The target is a HEPN domain-containing protein from Bacillota.

Target sequence: MSETLLDKAKQNYEVANTLFQSLANDDEAYLNYVGYHLQQAVEIAIKYELSIHAVPYQKTHDITQLIQLANQNGVDLNLPEYIDDHSEMFTLWESRTRYIINYRLEKRKIERALEEVRKMLEQFKELSHDNEHLIEM

Starting nanobody, numbered sequentially along the chain: EVQLVESGGGLVQPGRSLTLSCAASGFISSSDLMGWYRQAPGKQRELVAAIYEELAIYADSVKGRFTISRDNAKNSIYLQMNSLRPEDTALYYCARPGPYTFTKNPDVWGQGTQVTVSS

Backbone model:
Amino acid sequence: MSETLLDKAKQNYEVANTLFQSLANDDEAYLNYVGYHLQQAVEIAIKYELSIHAVPYQKTHDITQLIQLANQNGVDLNLPEYIDDHSEMFTLWESRTRYIINYRLEKRKIERALEEVRKMLEQFKELSHDNEHLIEM
Amino acid sequence: EVQLVESGGGLVQPGRSLTLSCAASGFISSSDLMGWYRQAPGKQRELVAAIYEELAIYADSVKGRFTISRDNAKNSIYLQMNSLRPEDTALYYCARPGPYTFTKNPDVWGQGTQVTVSS
């Protein structure tokens, strides 16, 4: 059984969550890794949805551009509103984590992002499972 | 199925070193997060060190003193603990931890090995 992009997105979430739950008393060293893996989870999950709808996408980490591409091609991502509204924030966590670090990644922002990415992946699992059932390969 | 078995714990004096070993039976992917955790009486279990792929991550309290490593040929994970302090006293667990929300792979924990640092 080959690993899908959705499996990769879920693994990034699992690593982010495990590292976050392992934080001891204001140990912020892990927050950059948590943020990075959350961005990867979102990016890869959207790319999975584009791929199962046969929408080609460019090599990019820009989540806002990927959302626009889905909209332009009639792919309903059904993203949690938080992720849709903060797509630029997530994008920066991959390529510009140092921008976020200028003011330090806030634990509360990471907590909220963890919740919203989990919700997103739960939604993609159900939709993608149904779509995979219908895909003739 | 995967089983993890820790060894190497014991009673040592402050300032001494110990090496913990974790032997895995079954397949552990280099993409799995593997870690050493510890739990002292009355405290929450905490991550001490983790390794995935080639990246090692350490809690601030052990950075510079502890080293995690992996030997894929022996299917084993190690924790070298130098300059041990009484505060390091705990039951140490090797794990491929959870909670995993989306995967069918259950988290895997060893039974633990006790490290006691005392005069």

Every structure and outcome described here is computed rather than measured.

The first candidate, P97L in the binder's CDR3, brings a large predicted loss. Pro97 rests against the target's Thr18, and with leucine in its place the binder has no reliable modelled position. Proline's ring restricts the backbone, so it may be shaping the loop as well as making a compact contact.

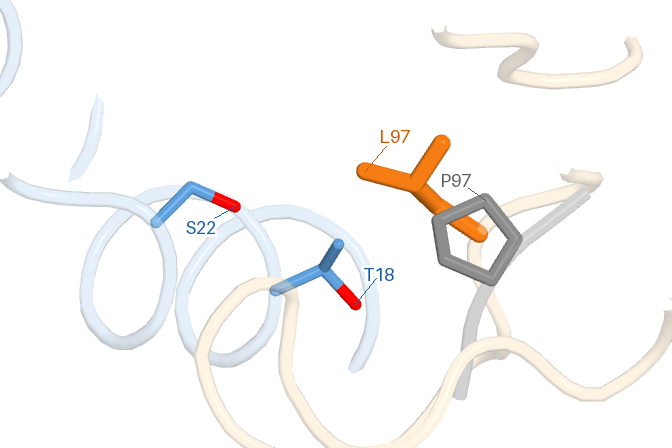
P97L laid onto the earlier pose near target Thr18 and Ser22, with the old side chain gray, the new one orange and target residues blue. Throughout, dashed lines are the polar contacts of just the one model drawn; the text counts only contacts that most of the models share.

With F102Y, also in CDR3, predicted affinity falls sharply. Phe102 nestles among the target's Lys10, Tyr13, Arg118, Leu121 and Glu122, with a backbone hydrogen bond to Glu14. Tyrosine adds only a hydroxyl, yet the binder's placement becomes uncertain, which suggests little tolerance for a longer, more polar ring.

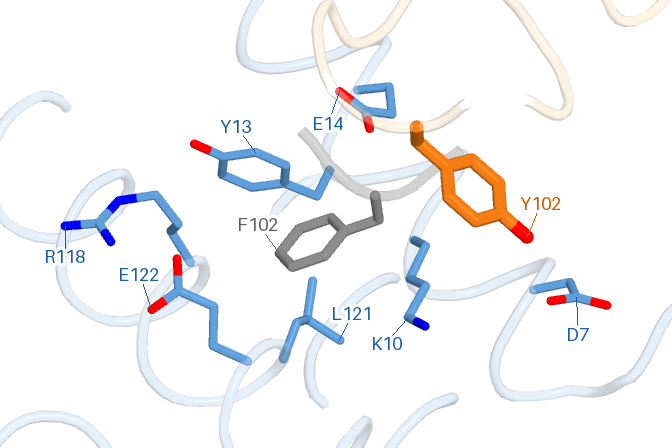
F102Y overlaid on the earlier pose, among target Lys10, Tyr13, Glu14, Arg118, Leu121 and Glu122.

L55E in CDR2 is expected to hurt badly compared with the starting design. Leu55 lies against the target's Tyr33, and glutamate replaces that greasy side chain with a charged one. No dependable pose emerges to show where the charge would go.

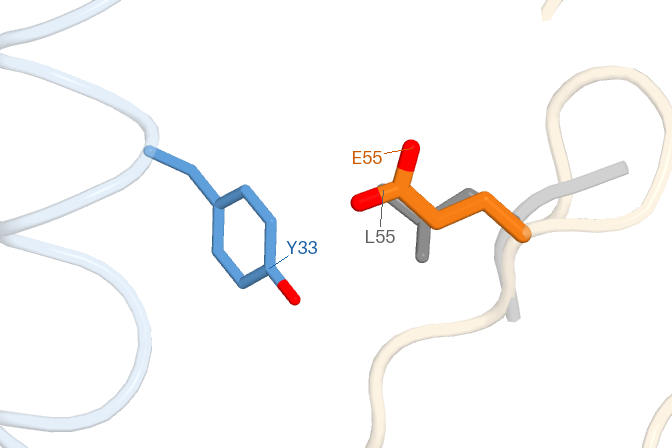
L55E on the earlier pose, beside target Tyr33.

In CDR1, L33E is predicted to destabilize the complex severely. The binder's Leu33 covers the target's Thr18 and Leu19. The variant cannot be placed reliably, but burying a carboxylate against this largely nonpolar patch would plausibly be costly.

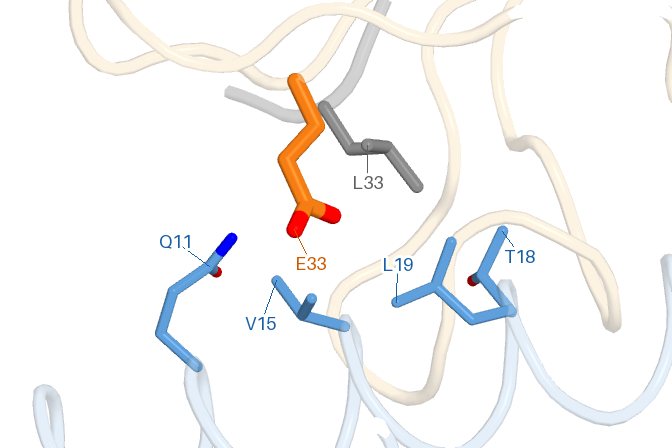
L33E set onto the earlier pose, with target Gln11, Val15, Thr18 and Leu19.

A59Y in CDR2 gives a steep predicted loss. Ala59 forms a backbone hydrogen bond with the target's Tyr30, so the chains approach closely here. A bulky ring may not fit, although the resulting pose is too uncertain to confirm that.

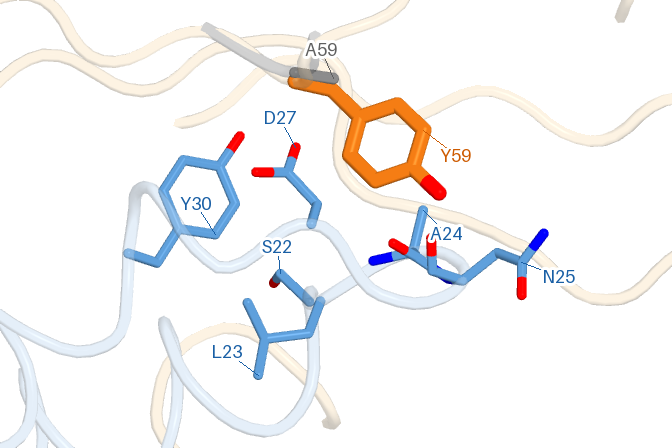
A59Y on the earlier pose, near target Ser22, Asn25, Asp27 and Tyr30.

The pair L33F/F102L sends predicted affinity far down. It enlarges the side chain facing the target's Thr18 and Leu19 while shrinking the one beside its Tyr13 and Leu121. Both stay hydrophobic, so shape probably matters, but no clear pose results and neither mutation can be blamed alone.

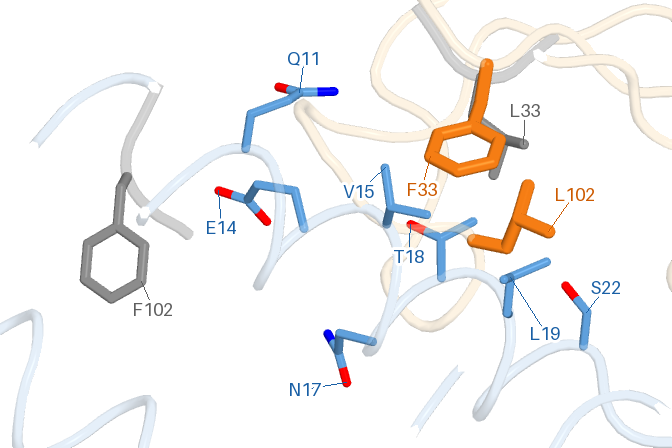
L33F/F102L overlaid on the earlier pose, with target Gln11, Glu14, Val15, Thr18 and Leu19.

L55F is expected to hurt considerably. Phenylalanine could in principle stack with the target's Tyr33, which Leu55 already touches, but no convincing arrangement appears. Keeping this position hydrophobic is apparently not enough.

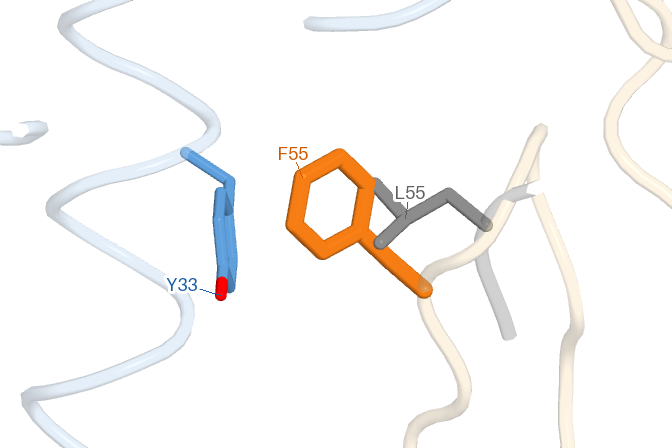
L55F next to target Tyr33.

A large predicted loss follows from F102S. Serine removes the ring that lies against the target's Tyr13, Leu121 and the long side chains around them, and the binder's position becomes unclear. A small polar residue probably cannot cover that surface. The starting nanobody is still the best design so far.

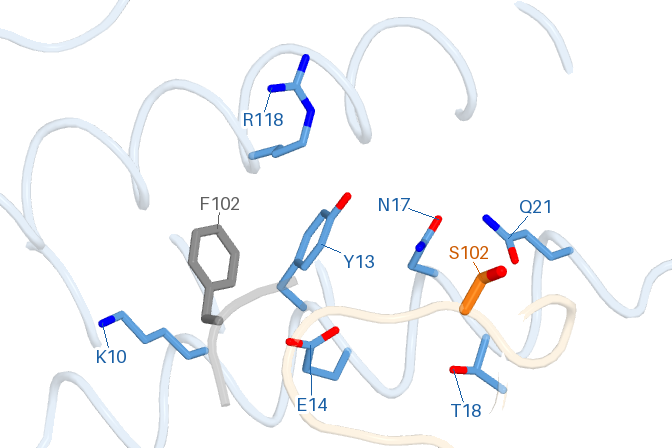
F102S on the earlier pose, with target Lys10, Tyr13, Glu14 and Arg118.

T101V in CDR3 is predicted to stabilize the complex. Thr101 touches the target's Arg118 and makes a backbone hydrogen bond to its Glu14; valine keeps both and also reaches its Tyr13. Exchanging a hydroxyl for a methyl preserves the branched shape and likely suits that aromatic neighbor better. The binder's Tyr100 also gains a hydrogen bond to the target's Gln11. T101V is carried forward.

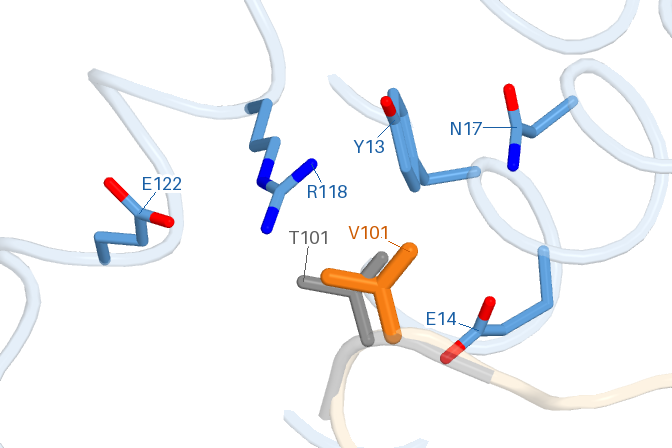
T101V among target Tyr13, Glu14, Asn17, Arg118 and Glu122.

Adding P99L in the same loop leaves predicted affinity about level. Pro99 has no consistent target contact in this design, whereas leucine meets the target's Glu14. Some packing is gained elsewhere, but hydrogen bonds from the binder's Tyr37 and Tyr100 to the target's Ser22 and Gln11 disappear. These changes may cancel, and the mutation is not kept.

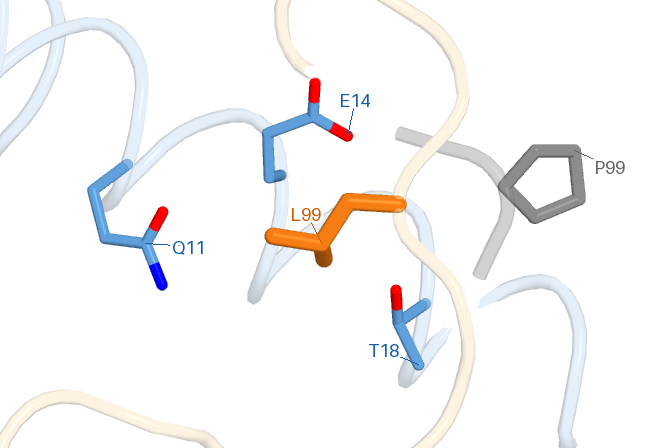
P99L near target Gln11, Glu14 and Thr18.

D32T/A56L, spanning CDR1 and CDR2, is a predicted loss. Asp32 and Ala56 only graze the target's Gln11 and Tyr33, and neither replacement holds a contact. The binder shifts: its Tyr52 engages more of the target, while its Ser31, Leu33 and Tyr37 lose interactions with the target's Gln11, Val15 and Ser22. The harm may therefore be indirect, and the pair is dropped.

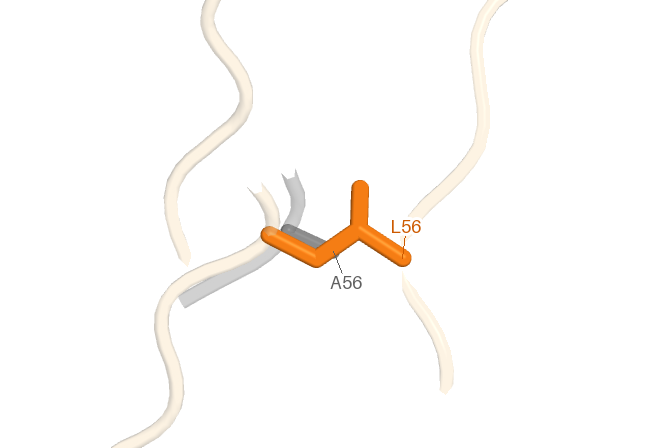
A56L with the old binder laid onto the new pose and no target residue close enough to draw.

Y52K in CDR2 makes little difference to predicted affinity. Tyr52 spans the target's Gln11, Val15 and His37, while lysine retains only Val15. Its long carbon chain may substitute for part of the ring, and the binder's Leu33 picks up the target's Leu19. Tyrosine stays.

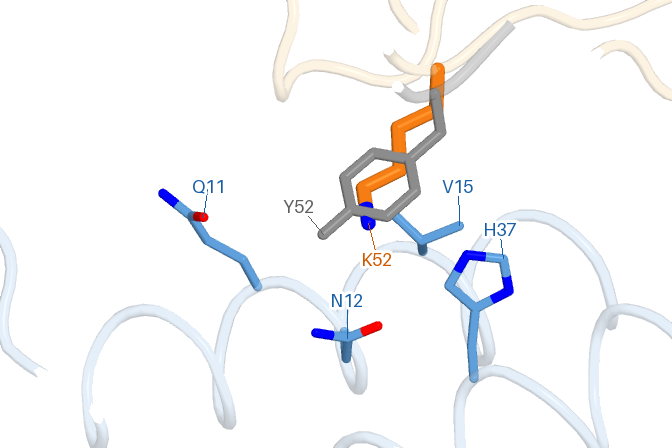
Y52K with target Gln11, Asn12, Val15 and His37.

L55E returns, now on the design carrying Val101, and predicted affinity rises. Here Leu55 merely brushes the target's His37, whereas glutamate hydrogen-bonds to that histidine and lies against both it and Tyr33. A carboxylate is a natural acceptor for a histidine NH, which may explain the gain. The same mutation fared very poorly before T101V, so its value seems to depend on how the rest of the binder is seated. Glu55 is kept.

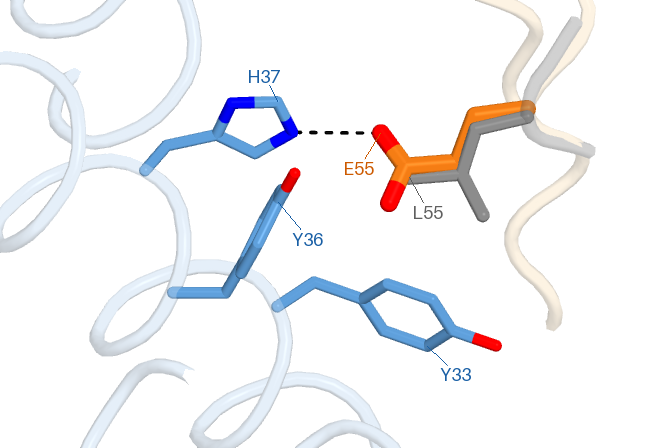
L55E beside target Tyr33, Tyr36 and His37.

I57M/Y100G is expected to help. In CDR2, Ile57 touches the target's Leu19, Tyr30 and Tyr33, and methionine keeps only Tyr33. In CDR3, glycine gives up most of Tyr100's contact with the target's Glu14.

The gains appear elsewhere: the binder's Val48 makes a backbone hydrogen bond to the target's Tyr30, its Ala59 settles against that same residue, and its Phe102 presses on the target's Glu14. Meanwhile, its Glu55 leaves the target's Tyr33, and its Ser31 loses a backbone bond to the target's Gln11. More flexible residues may allow a better overall fit, though neither mutation can be credited separately. Both join the best design so far.

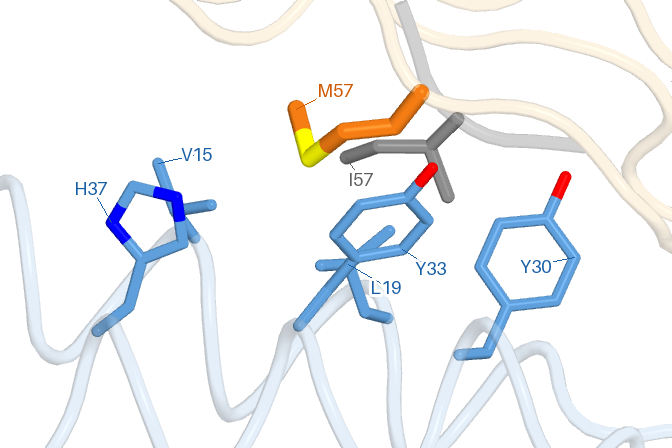
I57M among target Val15, Leu19, Tyr30, Tyr33 and His37.

On this background, F102Y is predicted to destabilize the complex greatly. Tyrosine forms a hydrogen bond to the target's Glu122 and a backbone one to its Lys10, but abandons phenylalanine's contacts with Tyr13 and Glu14. Backbone bonds from the binder's Leu47, Asp60 and Thr103 to the target's Tyr30, Asp27 and Glu14 also vanish. Accommodating the hydroxyl seems to displace the ring at a cost across the interface, so Phe102 stays.

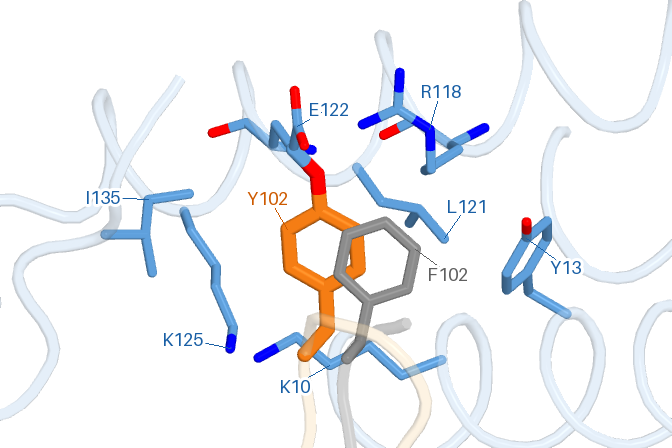
F102Y surrounded by target Lys10, Tyr13, Arg118, Leu121 and Glu122.

Predicted affinity falls with Y52H/Y58M in CDR2. Histidine keeps the target's Val15 but loses its Gln11 and His37. Tyr58 only skims the target's Ala29, Tyr30 and Tyr33, and methionine gains a backbone hydrogen bond to Tyr33. Since lysine at position 52 shed the same contacts without a penalty, the contacts do not explain this result. Neither mutation is kept.

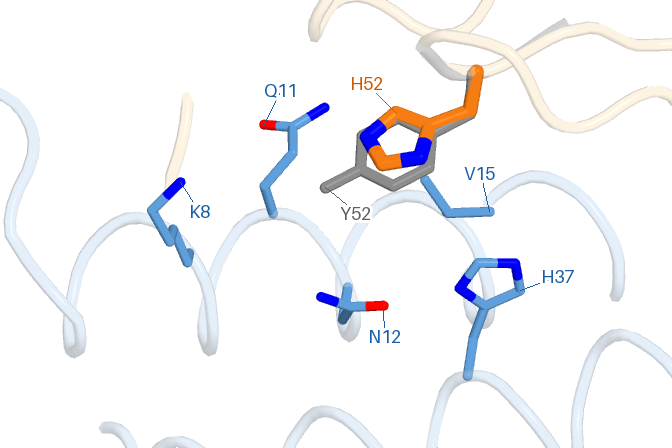
Y52H near target Lys8, Gln11, Asn12, Val15 and His37.

S31T/P97N produces a large predicted loss and no trustworthy pose. In CDR1, Ser31 hydrogen-bonds to the target's Gln11, while Pro97 in CDR3 sits against its Thr18. Threonine adds a methyl, and asparagine replaces a rigid ring with a polar amide. The P97L result makes the missing proline a suspect, but S31T is never tested alone.

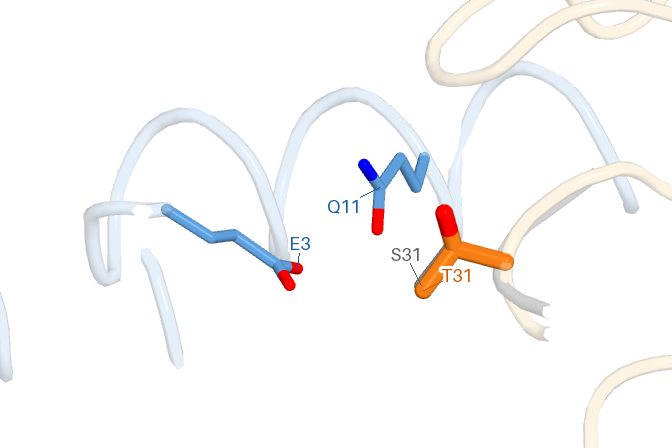
S31T laid onto the earlier pose, with target Glu3 and Gln11.

The best design overall carries L55E/I57M/Y100G/T101V, with a confidently modelled interface and a large predicted gain over the start.

Final sequence: EVQLVESGGGLVQPGRSLTLSCAASGFISSSDLMGWYRQAPGKQRELVAAIYEEEAMYADSVKGRFTISRDNAKNSIYLQMNSLRPEDTALYYCARPGPGVFTKNPDVWGQGTQVTVSS

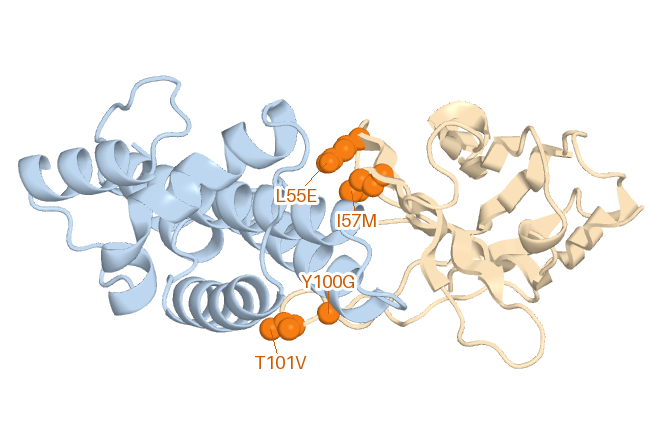
The whole final complex, with the target pale blue, the binder pale orange and side chains that differ from the start as orange spheres.

Against this target, the predictions favor a hydrophobic CDR3 anchor. Phe102 fits among the target's Lys10, Tyr13, Arg118, Leu121 and Glu122, Val101 adds a compact nonpolar neighbor, and binder residues 101 to 103 hold the target's Glu14 through backbone hydrogen bonds. Near the target's Thr18, they favor keeping the binder's Leu33 and rigid Pro97. Around the target's Tyr30, they favor a small Ala59, with framework Leu47 and Val48 close enough for backbone bonds.

CDR2 offers more room for change. Once Val101 is present, the predictions prefer glutamate at binder position 55 as a partner for the target's His37. Position 52 accepts tyrosine or lysine against the target's Val15, and the binder's Met57 is favored together with Gly100 in CDR3.

The changes they disfavor in the binder are tyrosine or serine at 102, a negative charge at 33, an aromatic ring at 55 or 59, and replacing Pro97, although most of these were tried only on the starting design. A new hydrogen bond is not enough for a predicted gain if it disturbs the fit around Phe102.